The binder covers a surface of helices and loops, with a short stretch of strand, on a PTS EIIB type-3 domain-containing protein from Bacillota. Hydrophobic side chains lie there among charged ones.

Target sequence: MKILLACNLGMSTSLLVEKIKEEAKKKNIDAEVDAVPFDKVALSVNQTDILLLGPQVRYLVNKFKDQFGDKIPVIEAMNMSDYALLKADNILRDAMDLYNKKK

The starting antibody Fv: VH: EVQLVESGGGLVKPGGSLKLSCAASGFTSNFNIESWVRQTPEKRLEWVAMIITLEGETYYPDSVKGRFTISRDNAKNTLYLQMSSLRSEDTAMYYCARDDMLTDSLYWGQGTLVTVSS VL: DIQMTQSPASQSASLGESVTITCLASQTISIALAWYQQKPGKSPQLLIYAISNLADGVPSRFSGSGSGTKFSFKISSLQAEDFVSYYCQQYNVKYTTFGGGTKLEIK

Predicted starting complex, target first:
Amino acid sequence: MKILLACNLGMSTSLLVEKIKEEAKKKNIDAEVDAVPFDKVALSVNQTDILLLGPQVRYLVNKFKDQFGDKIPVIEAMNMSDYALLKADNILRDAMDLYNKKK
Amino acid sequence: EVQLVESGGGLVKPGGSLKLSCAASGFTSNFNIESWVRQTPEKRLEWVAMIITLEGETYYPDSVKGRFTISRDNAKNTLYLQMSSLRSEDTAMYYCARDDMLTDSLYWGQGTLVTVSS
Amino acid sequence: DIQMTQSPASQSASLGESVTITCLASQTISIALAWYQQKPGKSPQLLIYAISNLADGVPSRFSGSGSGTKFSFKISSLQAEDFVSYYCQQYNVKYTTFGGGTKLEIK
Repeated sequence: MKILLACNLGMSTSLLVEKIKEEAKKKNIDAEVDAVPFDKVALSVNQTDILLLGPQVRYLVNKFKDQFGDKIPVIEAMNMSDYALLKADNILRDAMDLYNKKK
Repeated sequence: EVQLVESGGGLVKPGGSLKLSCAASGFTSNFNIESWVRQTPEKRLEWVAMIITLEGETYYPDSVKGRFTISRDNAKNTLYLQMSSLRSEDTAMYYCARDDMLTDSLYWGQGTLVTVSS
Repeated sequence: DIQMTQSPASQSASLGESVTITCLASQTISIALAWYQQKPGKSPQLLIYAISNLADGVPSRFSGSGSGTKFSFKISSLQAEDFVSYYCQQYNVKYTTFGGGTKLEIK
């Protein structure tokens, strides 16, 4: 599966991407994880299963659901506390719970 | 107005210790990734410490691991670098840098000079 | 750790020319590649993030490209203020590393 994180610069989300990859490996989840600036999401949405928005761009959730919701099963903003503390286990768990409900 | 101001640099003998400070002002949250980056006399840039401010997790490259300690005083909004067992190759301009996670904005200080010489 | 090999170490050029600076990563990185400008006596300033995105306020004559292990930074129509130093940075893994730098000098 493919998990895409979207934010402004991608610097803090790149560290979070690495932590999510480590957590997925621990849980034997086969996931490709990447981060993009929010204004480049359209170029990277092909075959994306889960789009997670950083808190700084949470105001875009409904816009992205309208624009990409027929291509991306899960589009949500990350919890602000989990993002700020880089709680990759919580972020991955919540994303997987939403993804499994959509199946 | 956002500012980062480093201090505490100076001349120290090999084997000595020094504590650098980076005072931050104009920031309203503790949701940051903060770093120390040094620039050698040869103009090479080298990351030497990182802290995730609220969570407190720290990271170091092997070149300084065990000798340098990054820490933070949240109440003073001040970042520290405790340096020990200093070597001549630690001579550099030391910058603090801050990525504000809520805005994803990157800020740099102006640096403080550390000279390690006999 | 990922090593970043930046070339050239120095480059001479004239006003109005274009220059290209290259960084090679020791292993594949995704999009977490930045370019910085550093003026004498100043801290580094972010120009480009995520390979090709201009930071706020950066002129369009600056551009970045690349993928995998090879990344390029280009300045078109060089201005007098562009004759300073430039660095790439990878921030794709836990630890970040910088290229060795390129000093751009006016002919």

Numbering runs sequentially along each chain. All structures and outcomes here come from computation, with nothing measured experimentally. Each step modifies the reference, meaning the best design so far.

What happens when heavy-chain Leu54 goes to Lys, heavy-chain Leu102 to Arg and light-chain Tyr49 to Asn? The design underperforms in silico and is dropped. In the reference, Leu54 in CDR-H2 rests on target Leu85, Leu102 in CDR-H3 on target Met80, and framework Tyr49 on target Leu9 and Pro37. The variant cannot be placed reliably, but polar groups plausibly suit these hydrophobic partners poorly.

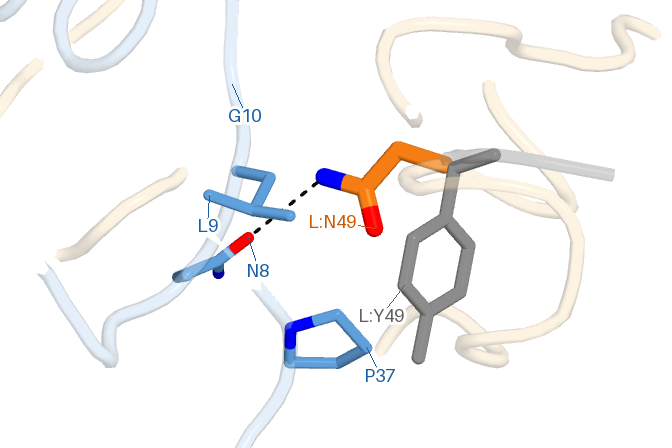
Light-chain Tyr49 to Asn, with the old side chain gray, the new one orange, and target Asn8, Leu9, Gly10 and Pro37 blue. Throughout, dashed lines are the polar contacts of just the one model drawn; the text counts only contacts that most of the models share.

How do light-chain Ser30 to Ala, Ala50 to Pro and Tyr91 to Arg fare? They are computed to be unfavorable, so the reference stays. Originally, Ser30 in CDR-L1 hydrogen-bonds to target Asp34, Ala50 in CDR-L2 touches target Pro37, and Tyr91 in CDR-L3 lies against target Met11. No dependable model emerges; a constrained backbone or a charge beside methionine could each be responsible.

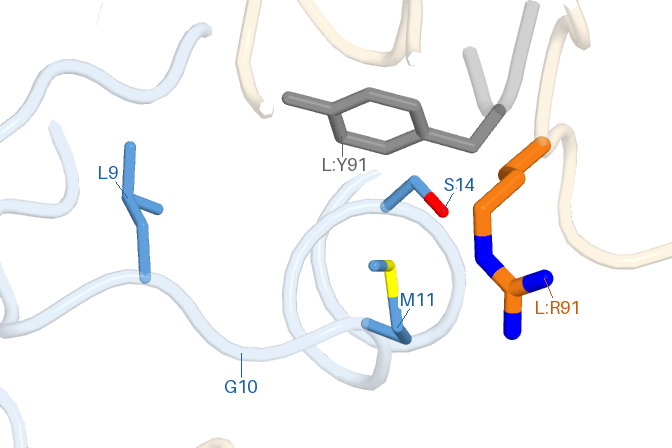
Light-chain Tyr91 to Arg, with target Leu9, Gly10, Met11 and Ser14.

What comes of heavy-chain Met101 to Gln with light-chain Val93 to Tyr? The pair is computed to be about neutral and is not kept. Met101 in CDR-H3 nestles among target Ser12, Tyr83, Ala84 and Leu86. Glutamine gives up Tyr83 and Leu86 but hydrogen-bonds to Ser12 and the Ala84 backbone, perhaps an even trade. Either residue at light-chain 93, in CDR-L3, only grazes target Glu18.

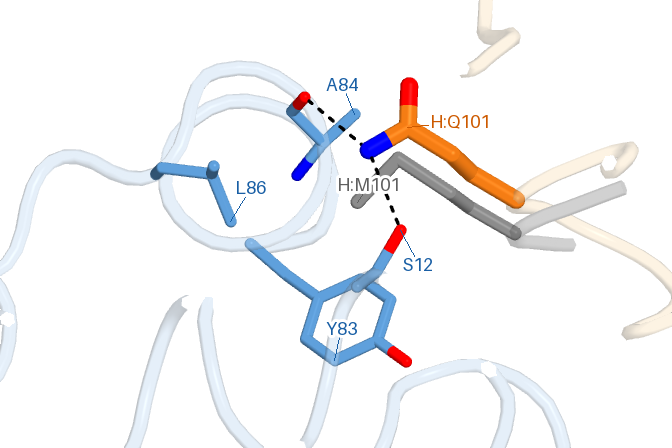
Heavy-chain Met101 to Gln, with target Ser12, Tyr83, Ala84 and Leu86.

What about heavy-chain Leu54 to Ile, heavy-chain Leu106 to Asp and light-chain Tyr49 to Lys? This step underperforms in silico and is discarded. Its binding mode is too uncertain to inspect. Isoleucine preserves the hydrophobic character facing target Leu85, whereas charges replace Leu106 of CDR-H3, against target Met11, and Tyr49, against target Leu9 and Pro37. Those charges seem the likelier problem.

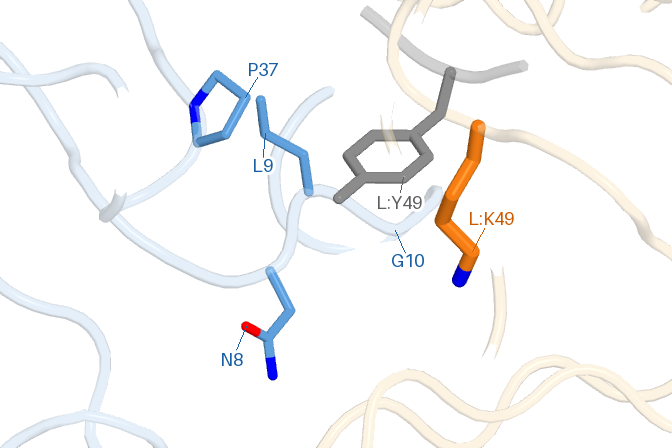
Light-chain Tyr49 to Lys, with target Asn8, Leu9, Gly10 and Pro37.

How does the design respond to heavy-chain Met101 to Ile and light-chain Lys94 to Arg? It outperforms the reference in silico by a wide margin and takes its place. Ile101 retains methionine's partners and adds a hydrogen bond from its backbone to target Ser12. In CDR-L3, Arg94 keeps lysine's salt bridge to target Glu22, adds another to Glu18 and reaches Leu15. Arginine's broad charged group may suit the paired glutamates, although the credit cannot be divided between the replacements.

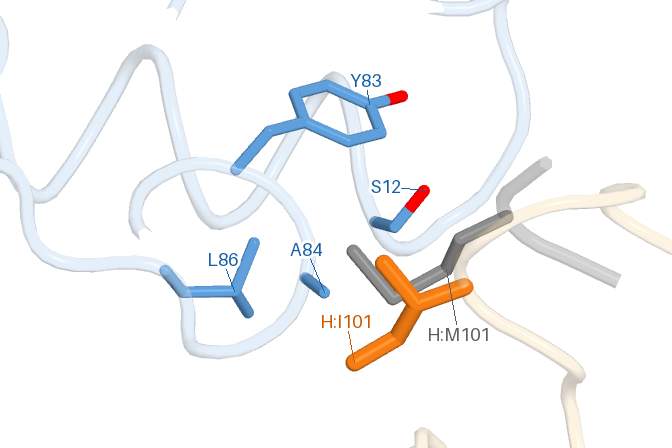
Heavy-chain Met101 to Ile, with target Ser12, Tyr83, Ala84 and Leu86.

What follows from heavy-chain Glu57 to Pro and Ile101 to Val? The result is computed to be strongly unfavorable and is set aside. Proline cannot make the salt bridge from Glu57 in CDR-H2 to target Lys19, and valine offers less bulk toward target Tyr83, Ala84 and Leu86. Either might matter, but there is no trustworthy structure to check.

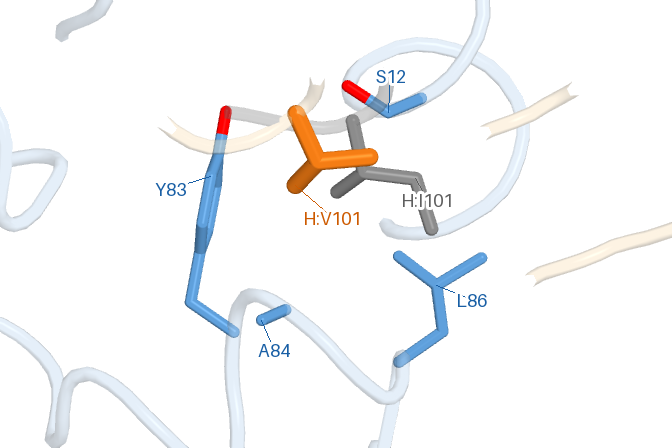
Heavy-chain Ile101 to Val, with target Ser12, Tyr83, Ala84 and Leu86.

What do heavy-chain Asp104 to Gly and light-chain Tyr95 to Ser do? Together they underperform in silico, leaving the reference unchanged. Asp104 in CDR-H3 hydrogen-bonds to target Asn8 and Ser12, while glycine merely brushes Asn8. Neither residue at light-chain 95, in CDR-L3, makes lasting contact, yet neighboring Arg94 loses its hold on target Glu18. The cost may therefore be partly indirect.

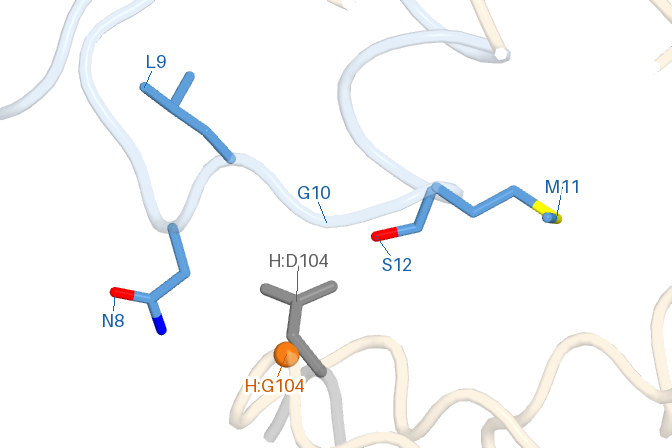
Heavy-chain Asp104 to Gly, with target Asn8, Leu9, Gly10, Met11 and Ser12.

Where do heavy-chain Asp99 to Glu and light-chain Ile31 to Tyr lead? They are computed to be highly favorable and make the new reference. Asp99 in CDR-H3 scarcely reaches the target. The longer glutamate lies against target Gly10 and Met11 and hydrogen-bonds to Ser12 and the backbone of Met11 and Ser12, where a helix's opening turn typically welcomes a carboxylate. In CDR-L1, Ile31 touches target Leu9, while tyrosine also spreads across Val36, Pro37 and Lys40. Extra reach plausibly helps at both sites.

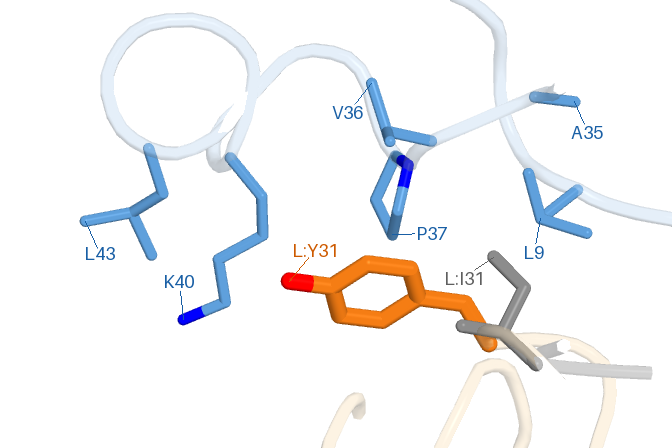
Light-chain Ile31 to Tyr, with target Leu9, Ala35, Val36, Pro37, Lys40 and Leu43.

How do heavy-chain Tyr59 to Phe and light-chain Val93 to Ile compare? They underperform badly in silico and are left behind. Tyr59 in CDR-H2 touches target Leu15, but phenylalanine has no consistent partner. Ile93 remains peripheral, like valine, while adjacent light-chain Arg94 again lets go of target Glu18. These small chemical changes may shift the loops, though the contacts do not establish which one matters.

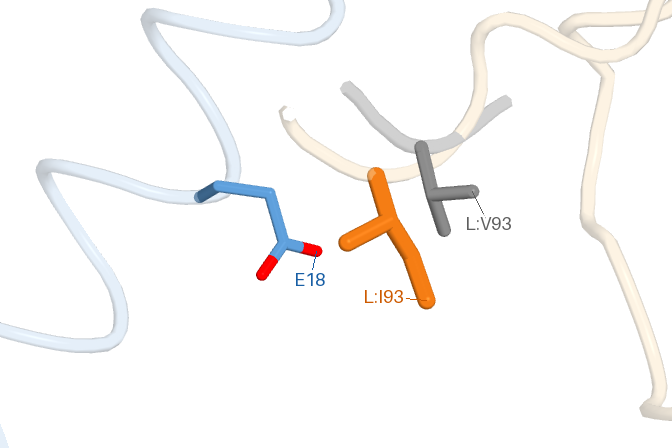
Light-chain Val93 to Ile, with target Glu18.

What is the effect of heavy-chain Ile33 to Val with light-chain Ser30 to Val? The design performs much like the reference in silico and is not adopted. In CDR-H1, the shorter Val33 keeps target Ser12 and Leu15 but loses Met11. Val30 lacks serine's hydroxyl and its hydrogen bond to target Asp34. Neither contact appears essential here.

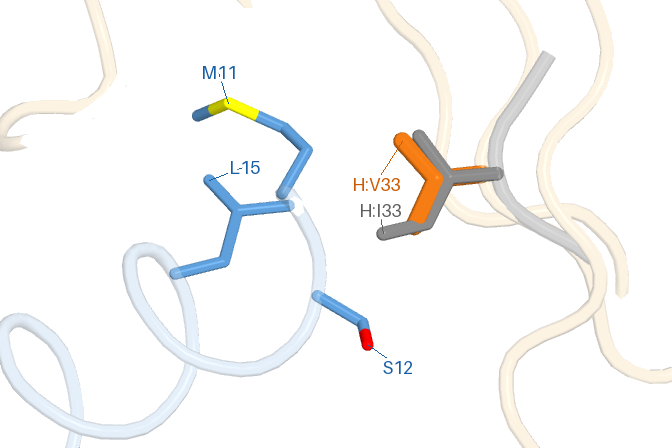
Heavy-chain Ile33 to Val, with target Met11, Ser12 and Leu15.

And heavy-chain Ile101 to Leu with light-chain Tyr91 to Asp? This combination is computed to be very unfavorable, and the reference stands. Leu101 retains target Tyr83 and Ala84 but loses Ser12 and Leu86. Asp91 still touches target Met11 and hydrogen-bonds to Ser14 and the Thr13 backbone, but forfeits tyrosine's packing on Leu9 and Gly10 and its bond to the Leu9 backbone. The new polar contacts apparently cannot make up for the lost fit.

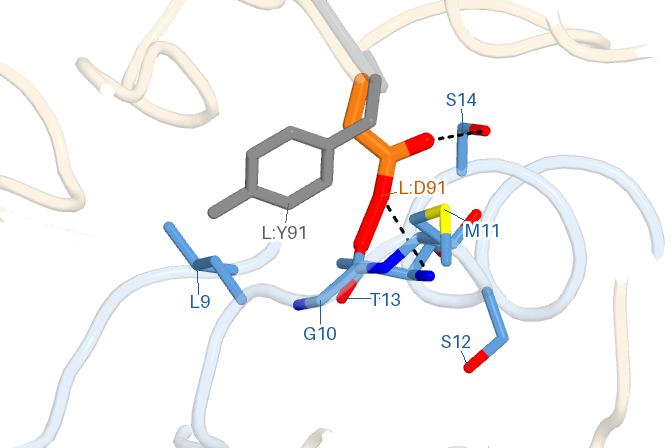
Light-chain Tyr91 to Asp, with target Leu9, Gly10, Met11, Ser12, Thr13 and Ser14.

What results from heavy-chain Leu54 to Ala, light-chain Ser52 to Asp and light-chain Asn53 to Lys? The variant outperforms the reference in silico and replaces it. In CDR-L2, Ser52 and Asn53 have little contact with the target. Asp52 now forms a salt bridge with target Lys40, and Lys53 forms one with Asp39 and rests on Pro37, albeit near the like-charged Lys40. Ala54 largely withdraws from target Leu85. Complementary charges are a plausible, though not isolated, source of the gain.

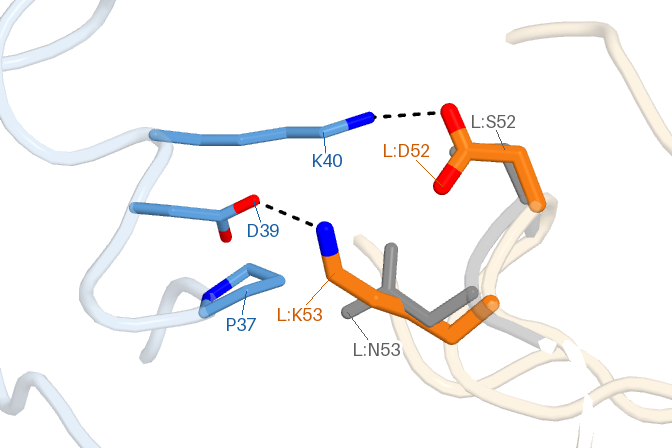
Light-chain Asn53 to Lys and Ser52 to Asp, with target Pro37, Asp39 and Lys40.

How about heavy-chain Ile33 to Leu, light-chain Tyr31 to Trp and light-chain Lys53 to Met? The computed outcome is essentially unchanged, and so is the reference. The larger Trp31 keeps tyrosine's partners, reaches target Leu43 and hydrogen-bonds to Ser44. Met53, however, gives up the salt bridge to target Asp39, and Leu33 loses target Leu15. Gains and losses may cancel.

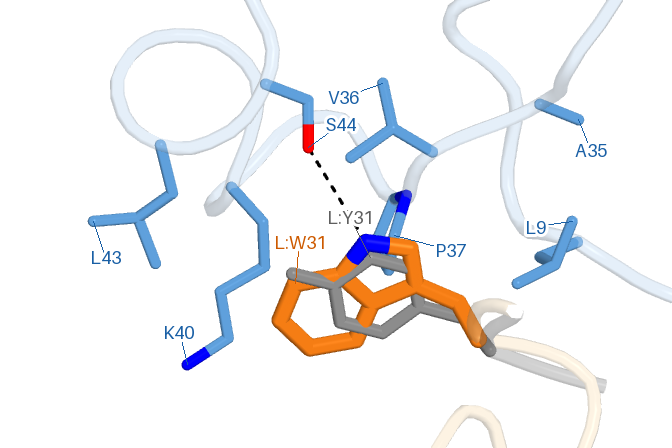
Light-chain Tyr31 to Trp, with target Leu9, Ala35, Val36, Pro37, Lys40, Leu43 and Ser44.

What happens with heavy-chain Ala54 to Gly, heavy-chain Glu99 to Lys and light-chain Ser30 to Asn? The step underperforms sharply in silico and is rejected. Lys99 still lies against target Gly10 and Met11 but cannot accept glutamate's hydrogen bonds from the Met11 and Ser12 backbone, probably the main cost. Asn30 keeps a bond to the target's Ala35 backbone and loses Asp34. Gly54, like alanine, hardly meets target Leu85.

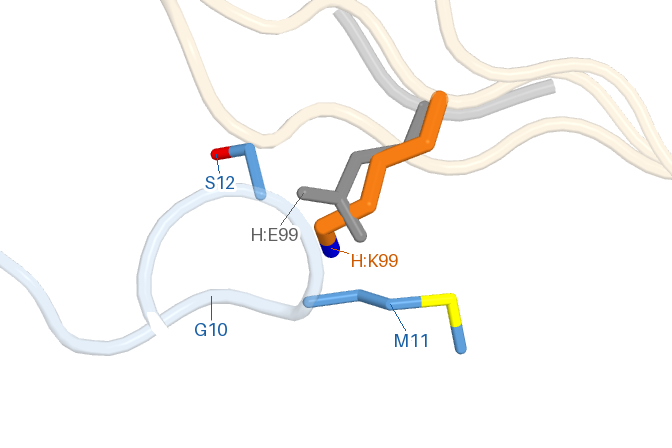
Heavy-chain Glu99 to Lys, with target Gly10, Met11 and Ser12.

What does heavy-chain Ile101 to Leu do alongside light-chain Ser30 to Arg? The pairing is computed to be markedly unfavorable and is not retained. Leu101 loses target Tyr83, though its backbone bonds to Gln56. Arg30 exchanges serine's hydrogen bonds to target Asp34 and Ala35 for a salt bridge with Asp34, while light-chain Tyr31 slips off target Lys40. Both Leu101 variants do poorly, suggesting that branching matters, although each carries another replacement.

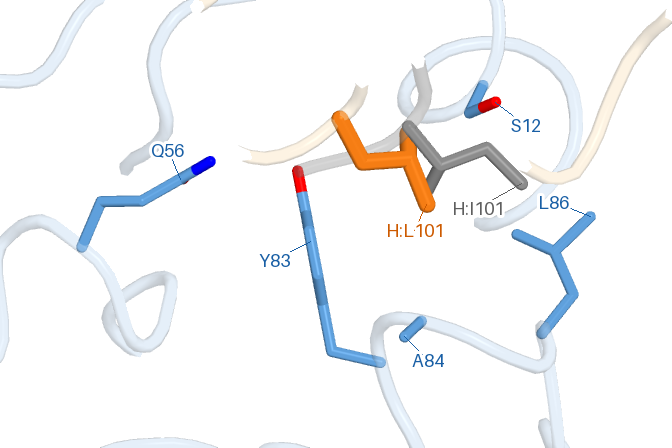
Heavy-chain Ile101 to Leu, with target Ser12, Gln56, Tyr83, Ala84 and Leu86.

What comes of heavy-chain Phe31 to Gln and Ile33 to Val? The design underperforms in silico, so the reference holds. Phe31 in CDR-H1 covers target Ala84 and Leu85, whereas polar glutamine touches only Ala84. Val33 again loses target Met11. Since that valine was tolerated in an earlier combination, the missing aromatic ring is the likelier cause.

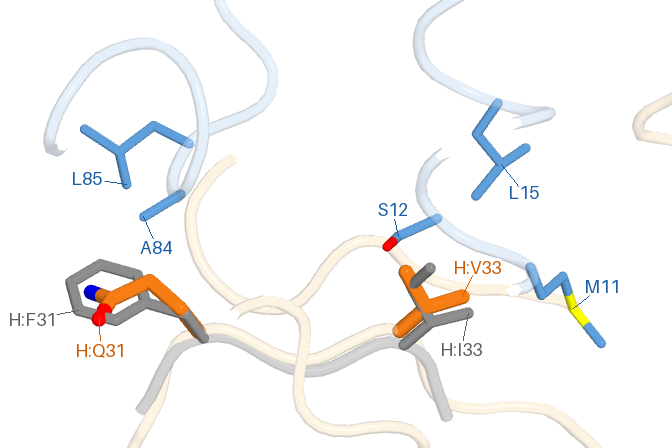
Heavy-chain Ile33 to Val and Phe31 to Gln, with target Met11, Ser12, Leu15, Ala84 and Leu85.

The best design overall carries heavy-chain Leu54 to Ala, Asp99 to Glu and Met101 to Ile, with light-chain Ile31 to Tyr, Ser52 to Asp, Asn53 to Lys and Lys94 to Arg. It far outperforms the start in silico, and its interface is predicted with confidence.

Its sequence: VH: EVQLVESGGGLVKPGGSLKLSCAASGFTSNFNIESWVRQTPEKRLEWVAMIITAEGETYYPDSVKGRFTISRDNAKNTLYLQMSSLRSEDTAMYYCAREDILTDSLYWGQGTLVTVSS VL: DIQMTQSPASQSASLGESVTITCLASQTISYALAWYQQKPGKSPQLLIYAIDKLADGVPSRFSGSGSGTKFSFKISSLQAEDFVSYYCQQYNVRYTTFGGGTKLEIK

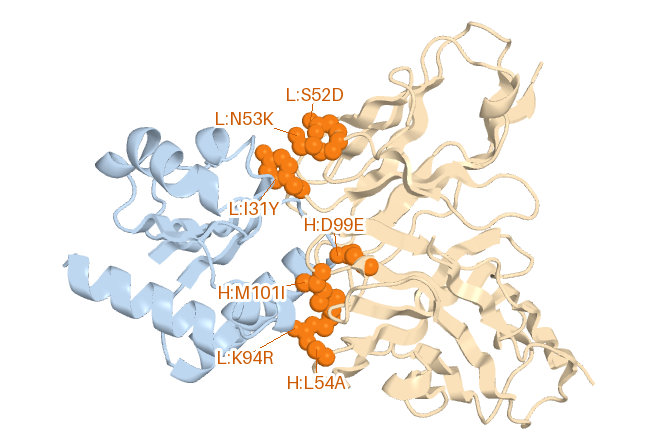
The whole final complex, with the target pale blue, the binder pale orange and side chains that differ from the start as orange spheres.

The predictions favor close packing around a polar anchor, with the caveat that replacements were always tested in groups. Heavy-chain Glu99 supplies the anchor, a carboxylate long enough to reach the backbone of target Met11 and Ser12. Around it, they favor heavy-chain Ile101 against target Ser12, Tyr83 and Ala84, and aromatic rings at heavy-chain 31 over target Ala84 and Leu85, light-chain 31 over target Leu9, Val36 and Pro37, and light-chain 91 beside target Gly10 and Met11. At the rim they favor matched charges: light-chain Arg94 for target Glu18 and Glu22, light-chain Asp52 and Lys53 for target Lys40 and Asp39, and heavy-chain Glu57 for target Lys19.

They disfavor designs with a positive charge at heavy-chain 99, leucine at heavy-chain 101, or charged or small polar residues replacing light-chain Tyr49 and Tyr91. Heavy-chain Tyr59 and Asp104 also look best left alone, since variants changing them are computed to be unfavorable and lose the contacts between light-chain Arg94 and target Glu18.